A binder for this site on the Rap1a immunity protein domain-containing protein from Rhizobium had to satisfy two kinds of chemistry at once. The target's N-terminal stretch was rich in leucine, isoleucine and aromatic residues, whereas the helices farther along mixed nonpolar side chains with arginines. Nonpolar groups favor being buried away from water, but charged groups pay for burial unless they find a polar partner.

The target sequence: MRIHPLLFLAYLILPPSNSALAANFMTVEQFQALCKSDQQGATNYMAGLLDSRAYLEHRFYESIRSQPTRAASWERLRERLLPEYCIPTSSAAQVTQELCHWLDTHELKSTTSMSAAVNRAFPKKFPCPEE

The starting design, a 78-residue minibinder with three helices: SKAFIEAKIAKLSPENKKVLLPLAKKVIKIVDAELEKVMDEIEASDGGQTEQELVAKYMTLGEIFVNAHNVKDAILSS

Co-folded model of the target and the binder:
């Protein structure tokens, strides 16, 4: 069977249309509105965001392992997106309420993503014990 | 996946492999340069929606990079 080289290559190398990182995007402004008017919606979003952390850690692990010539770039990105923090064993509702309060007392740009906001807030709010 | 790519490459004629190999190498070079550019843009961004979009682009380019390397490696090992 005859092949078209460019179409065949594209078929092999292009990922599926639904990107693993194309998850729910929410800005600080949108989340603060949920904090005021729909606490359960804010909690549900936070539970999803925190649950996705293990998935994102897996993606970085695979990328670092499979792309050794770019491992340093992936490590820098991982450090930017997965800063260390240690949430105590508490409910998602409690974590959410503490984040809502933190955002009310710390000015971030309203267009900042909630992923970025958590990464700025949680290392300060929930620092890990030193080893 | 790597195994999927290996299976598809194994079925190709030598003539098709000769055409495909330089294309895979060119894609690797182009994507490597684009990954560098996008990382620079991420590091310059302020953490808003633009950064999230750039990270998604970086992840997609990374998958293409791995897949193109797998195509190249499968051809060279066949």
């Amino acid at each position: 069977m005859r092949i078209h080289p460019l179409l065949f290559l594209a078929y092999l190398i292009l990922p599926p249309s639904n990107s693993a990182l194309a998850a729910n995007f929410m800005t600080v402004e949108q989340f603060q509105a949920l904090c005021k008017s729909d606490q359960q919606g804010a909690t549900n979003y936070m539970a999803g965001l925190l649950d996705s952390r293990a998935y994102l850690e897996h993606r970085f692990y695979e990328s670092i392992r499979s792309q050794p010539t770019r491992a340093a770039s992936w490590e820098r990105l991982r450090e930017r997106l997965l800063p260390e923090y240690c949430i105590p064993t508490s409910s998602a509702a409690q974590v959410t309420q503490e984040l809502c309060h933190w955002l009310d007392t710390h000015e971030l740009k309203s267009t900042t993503s909630m992923s970025a906001a958590v990464n700025r807030a949680f290392p300060k709010k929930f620092p890990c014990p030193e080893e | 996946s790597k195994a999927f790519i290996e299976a598809k490459i194994a079925k190709l004629s030598p003539e098709n492999k000769k055409v495909l190999l330089p294309l895979a190498k060119k894609v690797i070079k182009i994507v490597d340069a684009e990954l560098e550019k996008v990382m620079d843009e991420i590091e310059a961004s302020d953490g808003g929606q633009t950064e999230q979009e750039l990270v998604a682009k970086y992840m997609t380019l990374g998958e293409i990079f791995v897949n193109a390397h797998n195509v190249k490696d499968a051809i060279l090992s066949s």

All structures and binding effects described here were inferred by computation rather than observed in experiments. Each round applied one or more mutations to the running best and compared the result with it.

## Round 1: D46N

My read on D46N was a probable loss in predicted affinity. Binder Asp46 sat in the loop between helices 2 and 3, and neither it nor the asparagine kept a consistent contact with the target. Elsewhere, binder Gln52 lost its packing against target Phe25.

Asparagine has nearly the shape of aspartate but lacks its charge, so a loose attraction to the nearby target Lys109 may have been lost. The direct contacts did not establish a cause. The starting design remained the running best.

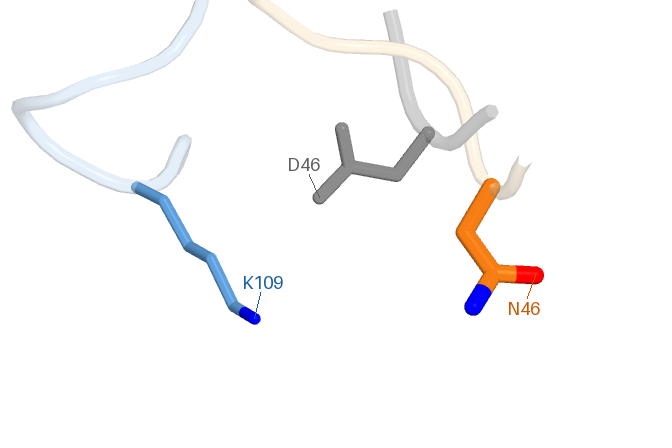
D46N is shown with target Lys109, with the old side chain in gray, the new one in orange and the target residue in blue. Each close-up shows one of several predicted models, with close polar atoms joined by dashes; the text goes by what most predictions agree on, which may be fewer bonds.

## Round 2: D32W

The D32W mutant was classified as affinity-reducing in the prediction. On binder helix 2, Asp32 had formed a salt bridge, a pairing of opposite charges, with target Arg70. Tryptophan gave this up and leaned against target Trp74 instead.

Packing also shifted along binder helix 3: for example, Tyr58 gained target Leu56, while Met59 lost target Phe60. The added nonpolar contact apparently did not repay the lost charge pair and the rearrangement, and Asp32 was kept.

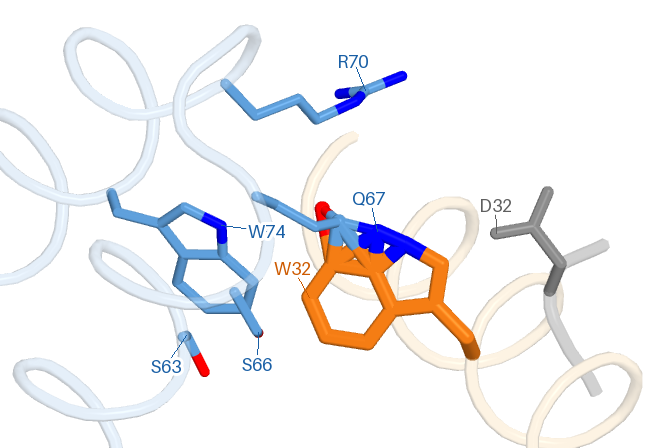
D32W is shown with target Ser63, Ser66, Gln67, Arg70 and Trp74.

## Round 3: V27A

Per the model, V27A probably did not alter affinity for the target. Val27, on binder helix 2, had rested against target Ile13, whereas the shorter alanine only grazed target Leu9 and Ile13.

Trimming a side chain to alanine shows how much its outer atoms contribute. Here they seemed to add little, even though they touched the target. With no advantage to the mutation, the running best kept Val27.

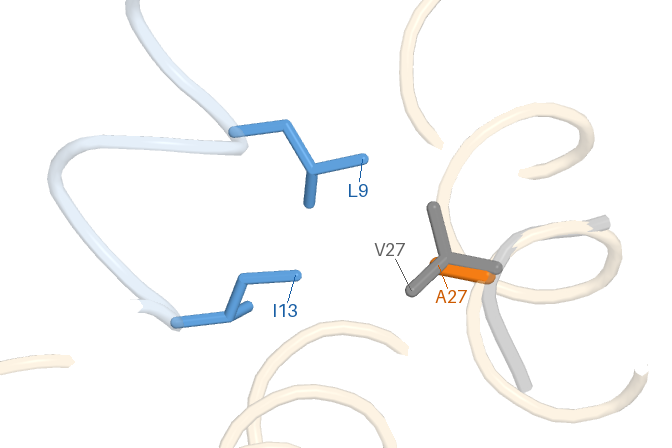
V27A is shown with target Leu9 and Ile13.

## Round 4: M59Y

I read M59Y as probably making no real difference to predicted affinity. Met59, on binder helix 3, had nestled among target Leu56, Phe60 and Trp74. Tyrosine kept the aromatic neighbors and reached target Leu21 and Arg59, but no longer engaged Leu56.

The pocket evidently had room for a ring. One possible reading was that any packing benefit was offset by placing a polar hydroxyl in largely nonpolar surroundings. The mutation was not carried forward.

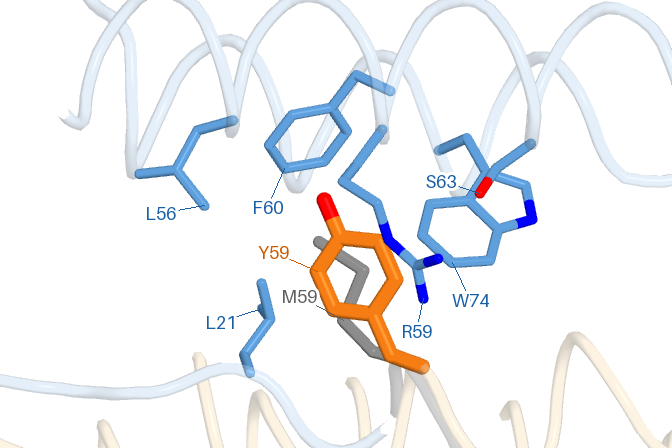
M59Y is shown with target Leu21, Leu56, Arg59, Phe60 and Trp74.

## Round 5: A68W

The prediction classed A68W as strongly affinity-reducing. Ala68, on binder helix 3, had only brushed target Ile13. With tryptophan there, the binder could no longer be placed reliably on the target, so no new contacts could be interpreted.

A plausible explanation was that the bulky, rigid indole exceeded the space beside the target's N-terminal helix. A lightly contacting alanine does not guarantee room for a much larger residue. The starting design stayed in place.

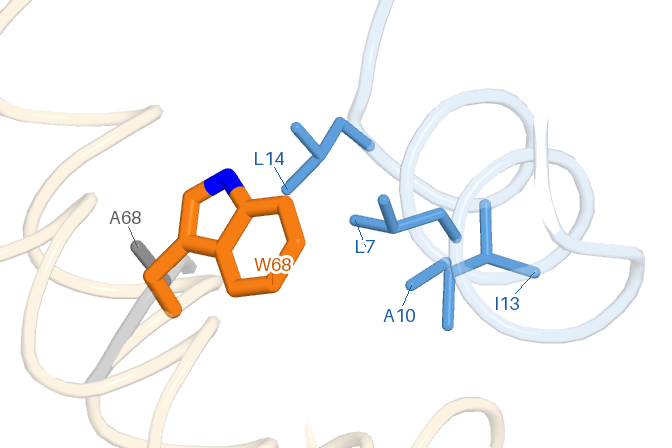
A68W is shown with target Leu7, Ala10, Ile13 and Leu14.

## Round 6: E51Q

According to the model, E51Q probably lowered affinity for the target sharply. Glu51, early in binder helix 3, had made a salt bridge with target Arg80, and the glutamine variant yielded no trustworthy bound arrangement.

Glutamine preserves the length of glutamate and can still form hydrogen bonds, but it is neutral. Such a large effect from so small a change suggested that the charge opposite Arg80 helped anchor the binder. Glu51 was retained.

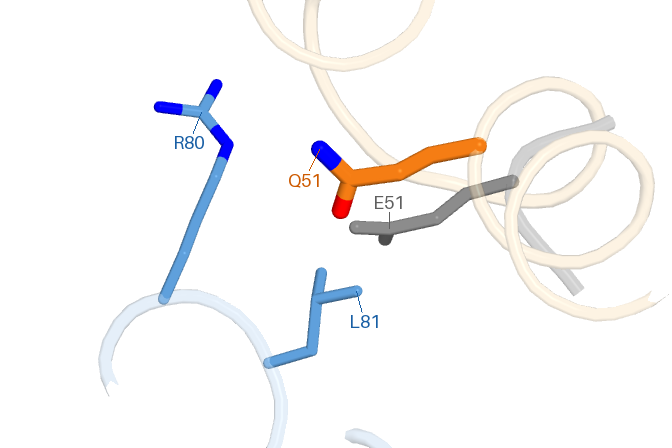
E51Q is shown with target Arg80 and Leu81.

## Round 7: V66N+A68L

My read on V66N+A68L was a probable gain in predicted affinity. Both positions lay on binder helix 3. Asn66 lay against target Gln67, as valine had, while Leu68 turned alanine's glancing contact into packing with target Leu9 and Ile13. On binder helix 2, Leu23 gained target Leu9, and Val27 shifted from target Ile13 to Leu9.

Leucine plausibly filled a nonpolar space that alanine left open and tryptophan overfilled. Asparagine might also have suited its polar neighbor, however, and neither mutation was tested alone. The pair was carried forward as the new running best.

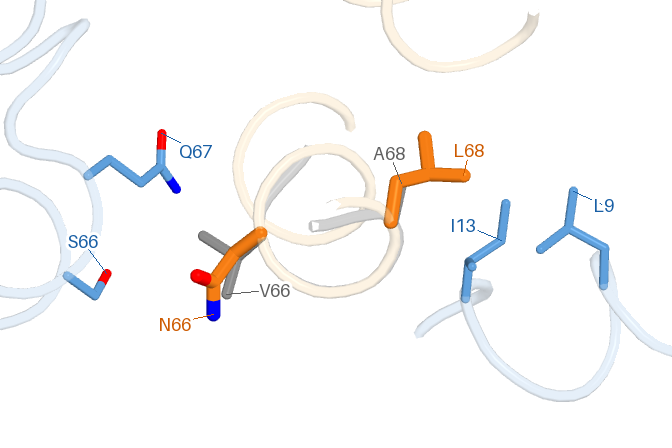
V66N+A68L is shown with target Leu9, Ile13, Ser66 and Gln67.

## Round 8: M39E+N66Y

The computed classification for M39E+N66Y was affinity-reducing. Met39, on binder helix 2, had lain across target Ser73 and Leu77. Glutamate instead hydrogen-bonded to Ser73 and formed a salt bridge with target Arg70, while binder Glu36 lost its own bridge to that arginine. Binder Tyr66 contacted target Ser66 in place of Gln67, and binder Gln49 gained a hydrogen bond to the backbone of target Phe25.

The new charge pair may simply have displaced an existing one while sacrificing nonpolar packing. The tyrosine could also have contributed to the loss, and both mutations were dropped.

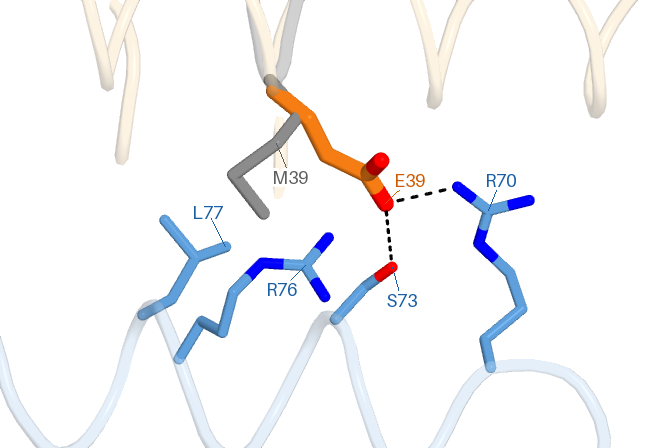
M39E is shown with target Arg70, Ser73, Arg76 and Leu77.

## Round 9: I42S

Per the model, I42S probably lowered affinity by a large margin. Ile42, near the end of binder helix 2, had pressed against target Leu77 and Arg80 while its backbone hydrogen-bonded to Arg80. Serine kept that bond and added another to the arginine, but lost the packing. Farther away, binder Gln49 and Gly62 lost their contacts with target Phe25 and Gln67, respectively.

A new hydrogen bond often gains little, because both partners could already bond to water. Here it seemed a poor substitute for buried hydrocarbon, and Ile42 stayed.

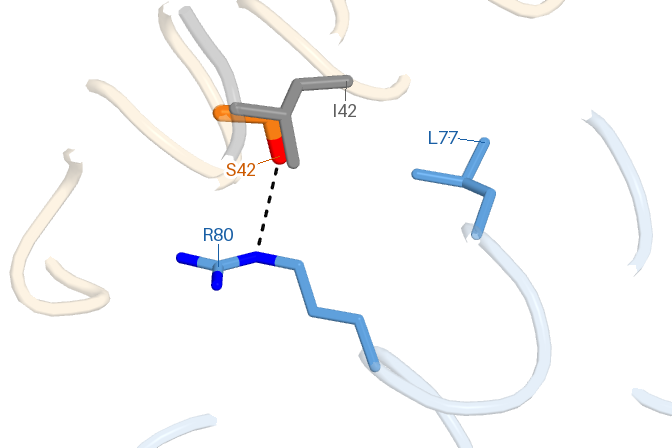
I42S is shown with target Leu77 and Arg80.

## Round 10: E36A

I took E36A to be a probable loss in modelled affinity. Glu36, on binder helix 2, had formed a salt bridge with target Arg70, which alanine could scarcely reach.

Binder Asp32 also paired with this arginine, but it apparently did not make Glu36 redundant. Together with round 2, the result suggested that both acids were useful opposite Arg70. The running best was unchanged.

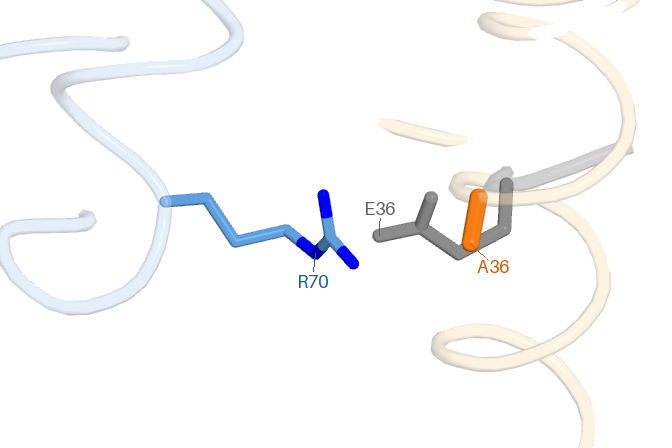
E36A is shown with target Arg70.

## Round 11: L12F+D46E

The L12F+D46E mutant fell into the predicted affinity-reducing class. Binder Leu12, in the loop after helix 1, had touched target Ile3 and Phe8, and phenylalanine kept only Phe8. Binder Asn16 also lost its packing with Ile3 and its hydrogen bond to the backbone of target Met1. At binder position 46, either acid made only marginal contact with target Lys109.

The larger ring may have disturbed the fit around the target's N-terminus, although an effect of D46E could not be excluded. Neither mutation was kept.

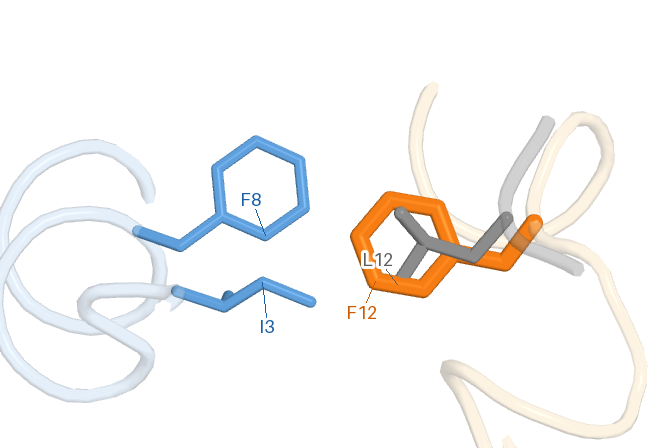
L12F is shown with target Ile3 and Phe8.

## Round 12: M39L

The model indicated that M39L probably boosted affinity for the target. On binder helix 2, leucine preserved methionine's contacts with target Ser73 and Leu77 and added packing against target Arg76. The neighboring binder Asp40 gained a salbridge with Arg76.

Arginine has a hydrocarbon stem beneath its charged tip, so it can accept a nonpolar neighbor and an acid together. Leucine is also less flexible than methionine and may have given up less freedom on binding. M39L joined V66N+A68L in the running best.

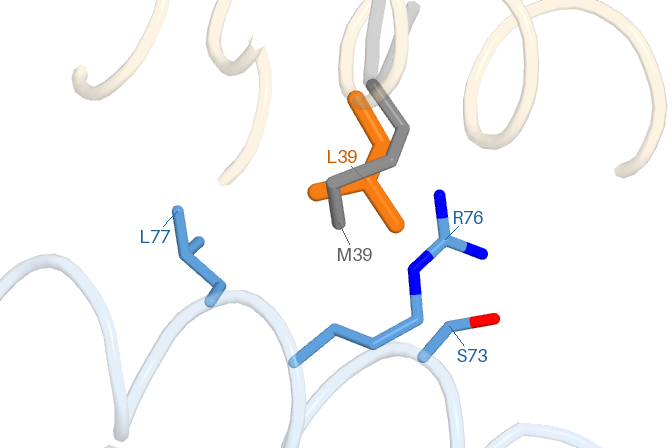
M39L is shown with target Ser73, Arg76 and Leu77.

## Round 13: I5L+L68K

My read on I5L+L68K was probably a large loss in predicted affinity. Ile5, on binder helix 1, had only skimmed target Leu12, whereas binder Leu68 had been seated against target Leu9 and Ile13. The double mutant had no dependable placement on the target.

Putting a charged lysine into that nonpolar patch was the likelier cause, since burying an unpaired charge is costly. The effect of I5L was not isolated, though, and both mutations were discarded.

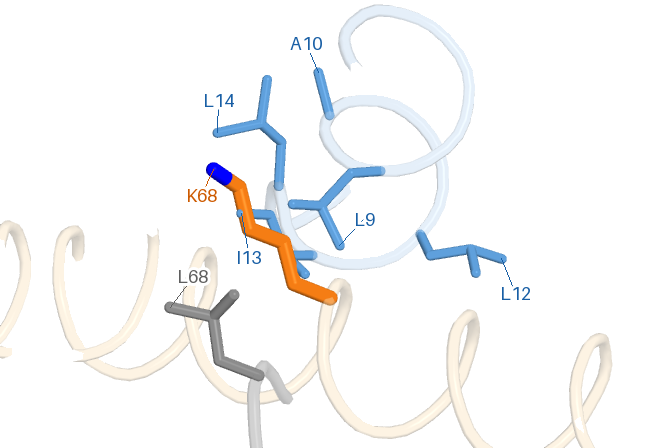
L68K is shown with the variant laid onto the earlier design's pose, beside target Leu9, Ala10, Leu12, Ile13 and Leu14.

## Round 14: L39I

For L39I, the predicted classification was affinity-reducing. Isoleucine at binder position 39 met target Ser73, Arg76 and Leu77 just as leucine had, so the contacts did not explain the difference.

The two residues are isomers, but isoleucine branches closer to the backbone and is generally less favorable in a helix. That shape may have fitted binder helix 2 less comfortably. Leu39 was retained.

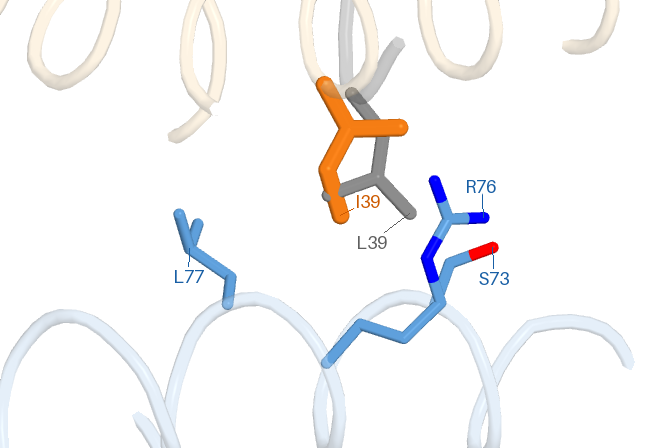
L39I is shown with target Ser73, Arg76 and Leu77.

## Round 15: G62A

Per the model, G62A probably left affinity unchanged. Gly62, within binder helix 3, had made a backbone hydrogen bond to target Gln67. Alanine instead touched target Trp74, while binder Met59 lost a contact it had been making with target Arg59.

Alanine usually stabilizes a helix relative to glycine, but here the gains and losses appeared to cancel. The running best kept Gly62.

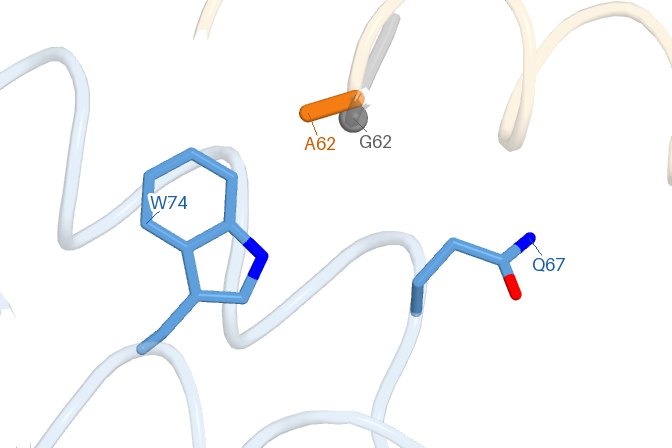
G62A is shown with target Gln67 and Trp74.

## Round 16: E15D

I read E15D as probably no real change in computed affinity. At position 15, near the start of binder helix 2, neither acid held a persistent contact with the target. Elsewhere, binder Asp46 gained a salt bridge with target Lys109, and binder Asn66 regained contact with target Gln67.

Those distant changes brought no evident benefit. Shortening a side chain that had no regular partner, while preserving its charge, plausibly mattered little. Glu15 stayed.

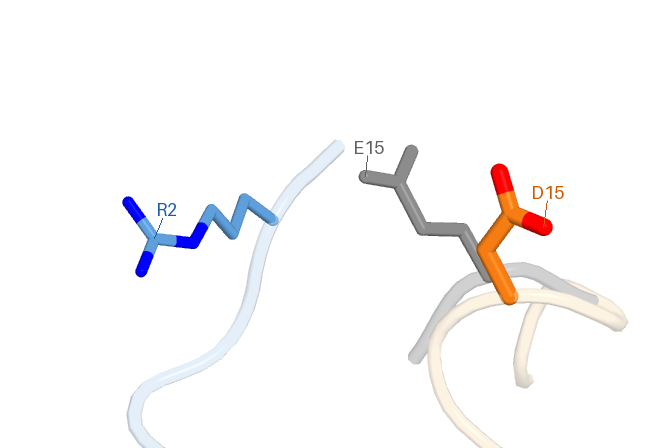
E15D is shown with target Arg2.

## Round 17: M59F

The M59F mutant was classified as affinity-enhancing in the prediction. In the running best, binder Met59 had contacted target Leu21, Arg59, Phe60 and Trp74. Phenylalanine kept all of these and added target Leu56. Binder Tyr58 also gained a hydrogen bond to target Arg70, and binder Asp46 a salt bridge with target Lys109.

Phenylalanine offers tyrosine's ring without the hydroxyl, which may explain why it helped in this largely nonpolar pocket when tyrosine had not. The two were tested in different backgrounds, so that comparison was only suggestive. M59F was carried forward.

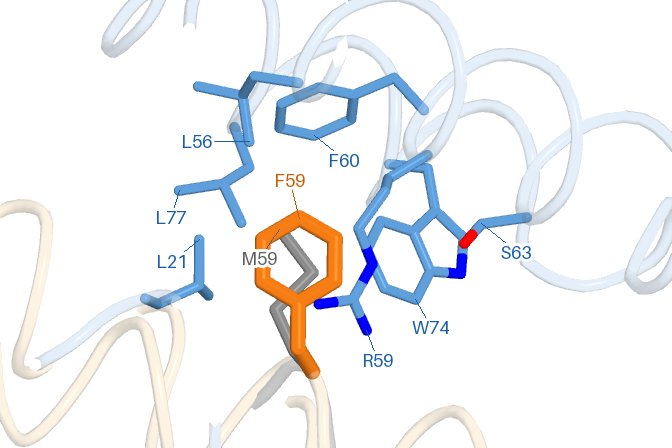
M59F is shown with target Leu21, Leu56, Arg59, Phe60 and Trp74.

## The design and what the predictions favored

The overall best design carried M39L+M59F+V66N+A68L. It was predicted to bind far better than the starting design, with a confidently modelled interface.

Its sequence: SKAFIEAKIAKLSPENKKVLLPLAKKVIKIVDAELEKVLDEIEASDGGQTEQELVAKYFTLGEIFNNLHNVKDAILSS

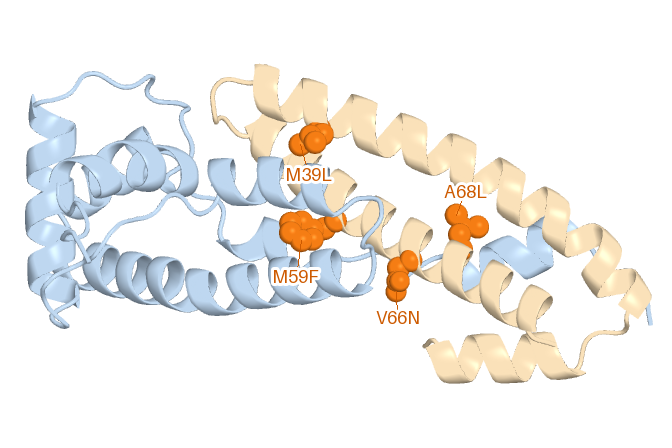
The whole final complex is shown with the target in pale blue, the binder in pale orange and the side chains that differ from the start as orange spheres.

The predictions favored nonpolar side chains of the right shape at the binder's packing positions: Leu39 and Ile42 against the target helix bearing Leu77, and Phe59 among target Leu56, Phe60 and Trp74. Binder Leu68, facing target Leu9 and Ile13, was favored in combination with Asn66. Around this packing, they favored acids opposite the target's arginines, especially binder Glu51 at Arg80, along with binder Asp32 and Glu36 at Arg70.

They disfavored removing those acids, neutralizing binder Asp46, or placing serine at binder position 42, isoleucine at 39 or tryptophan at 68. Glutamate at 39, lysine at 68 and phenylalanine at 12 also looked unfavorable, though each was seen only alongside another mutation. Overall, the predictions favored filling the target's nonpolar patches snugly while preserving the salt bridges beside them.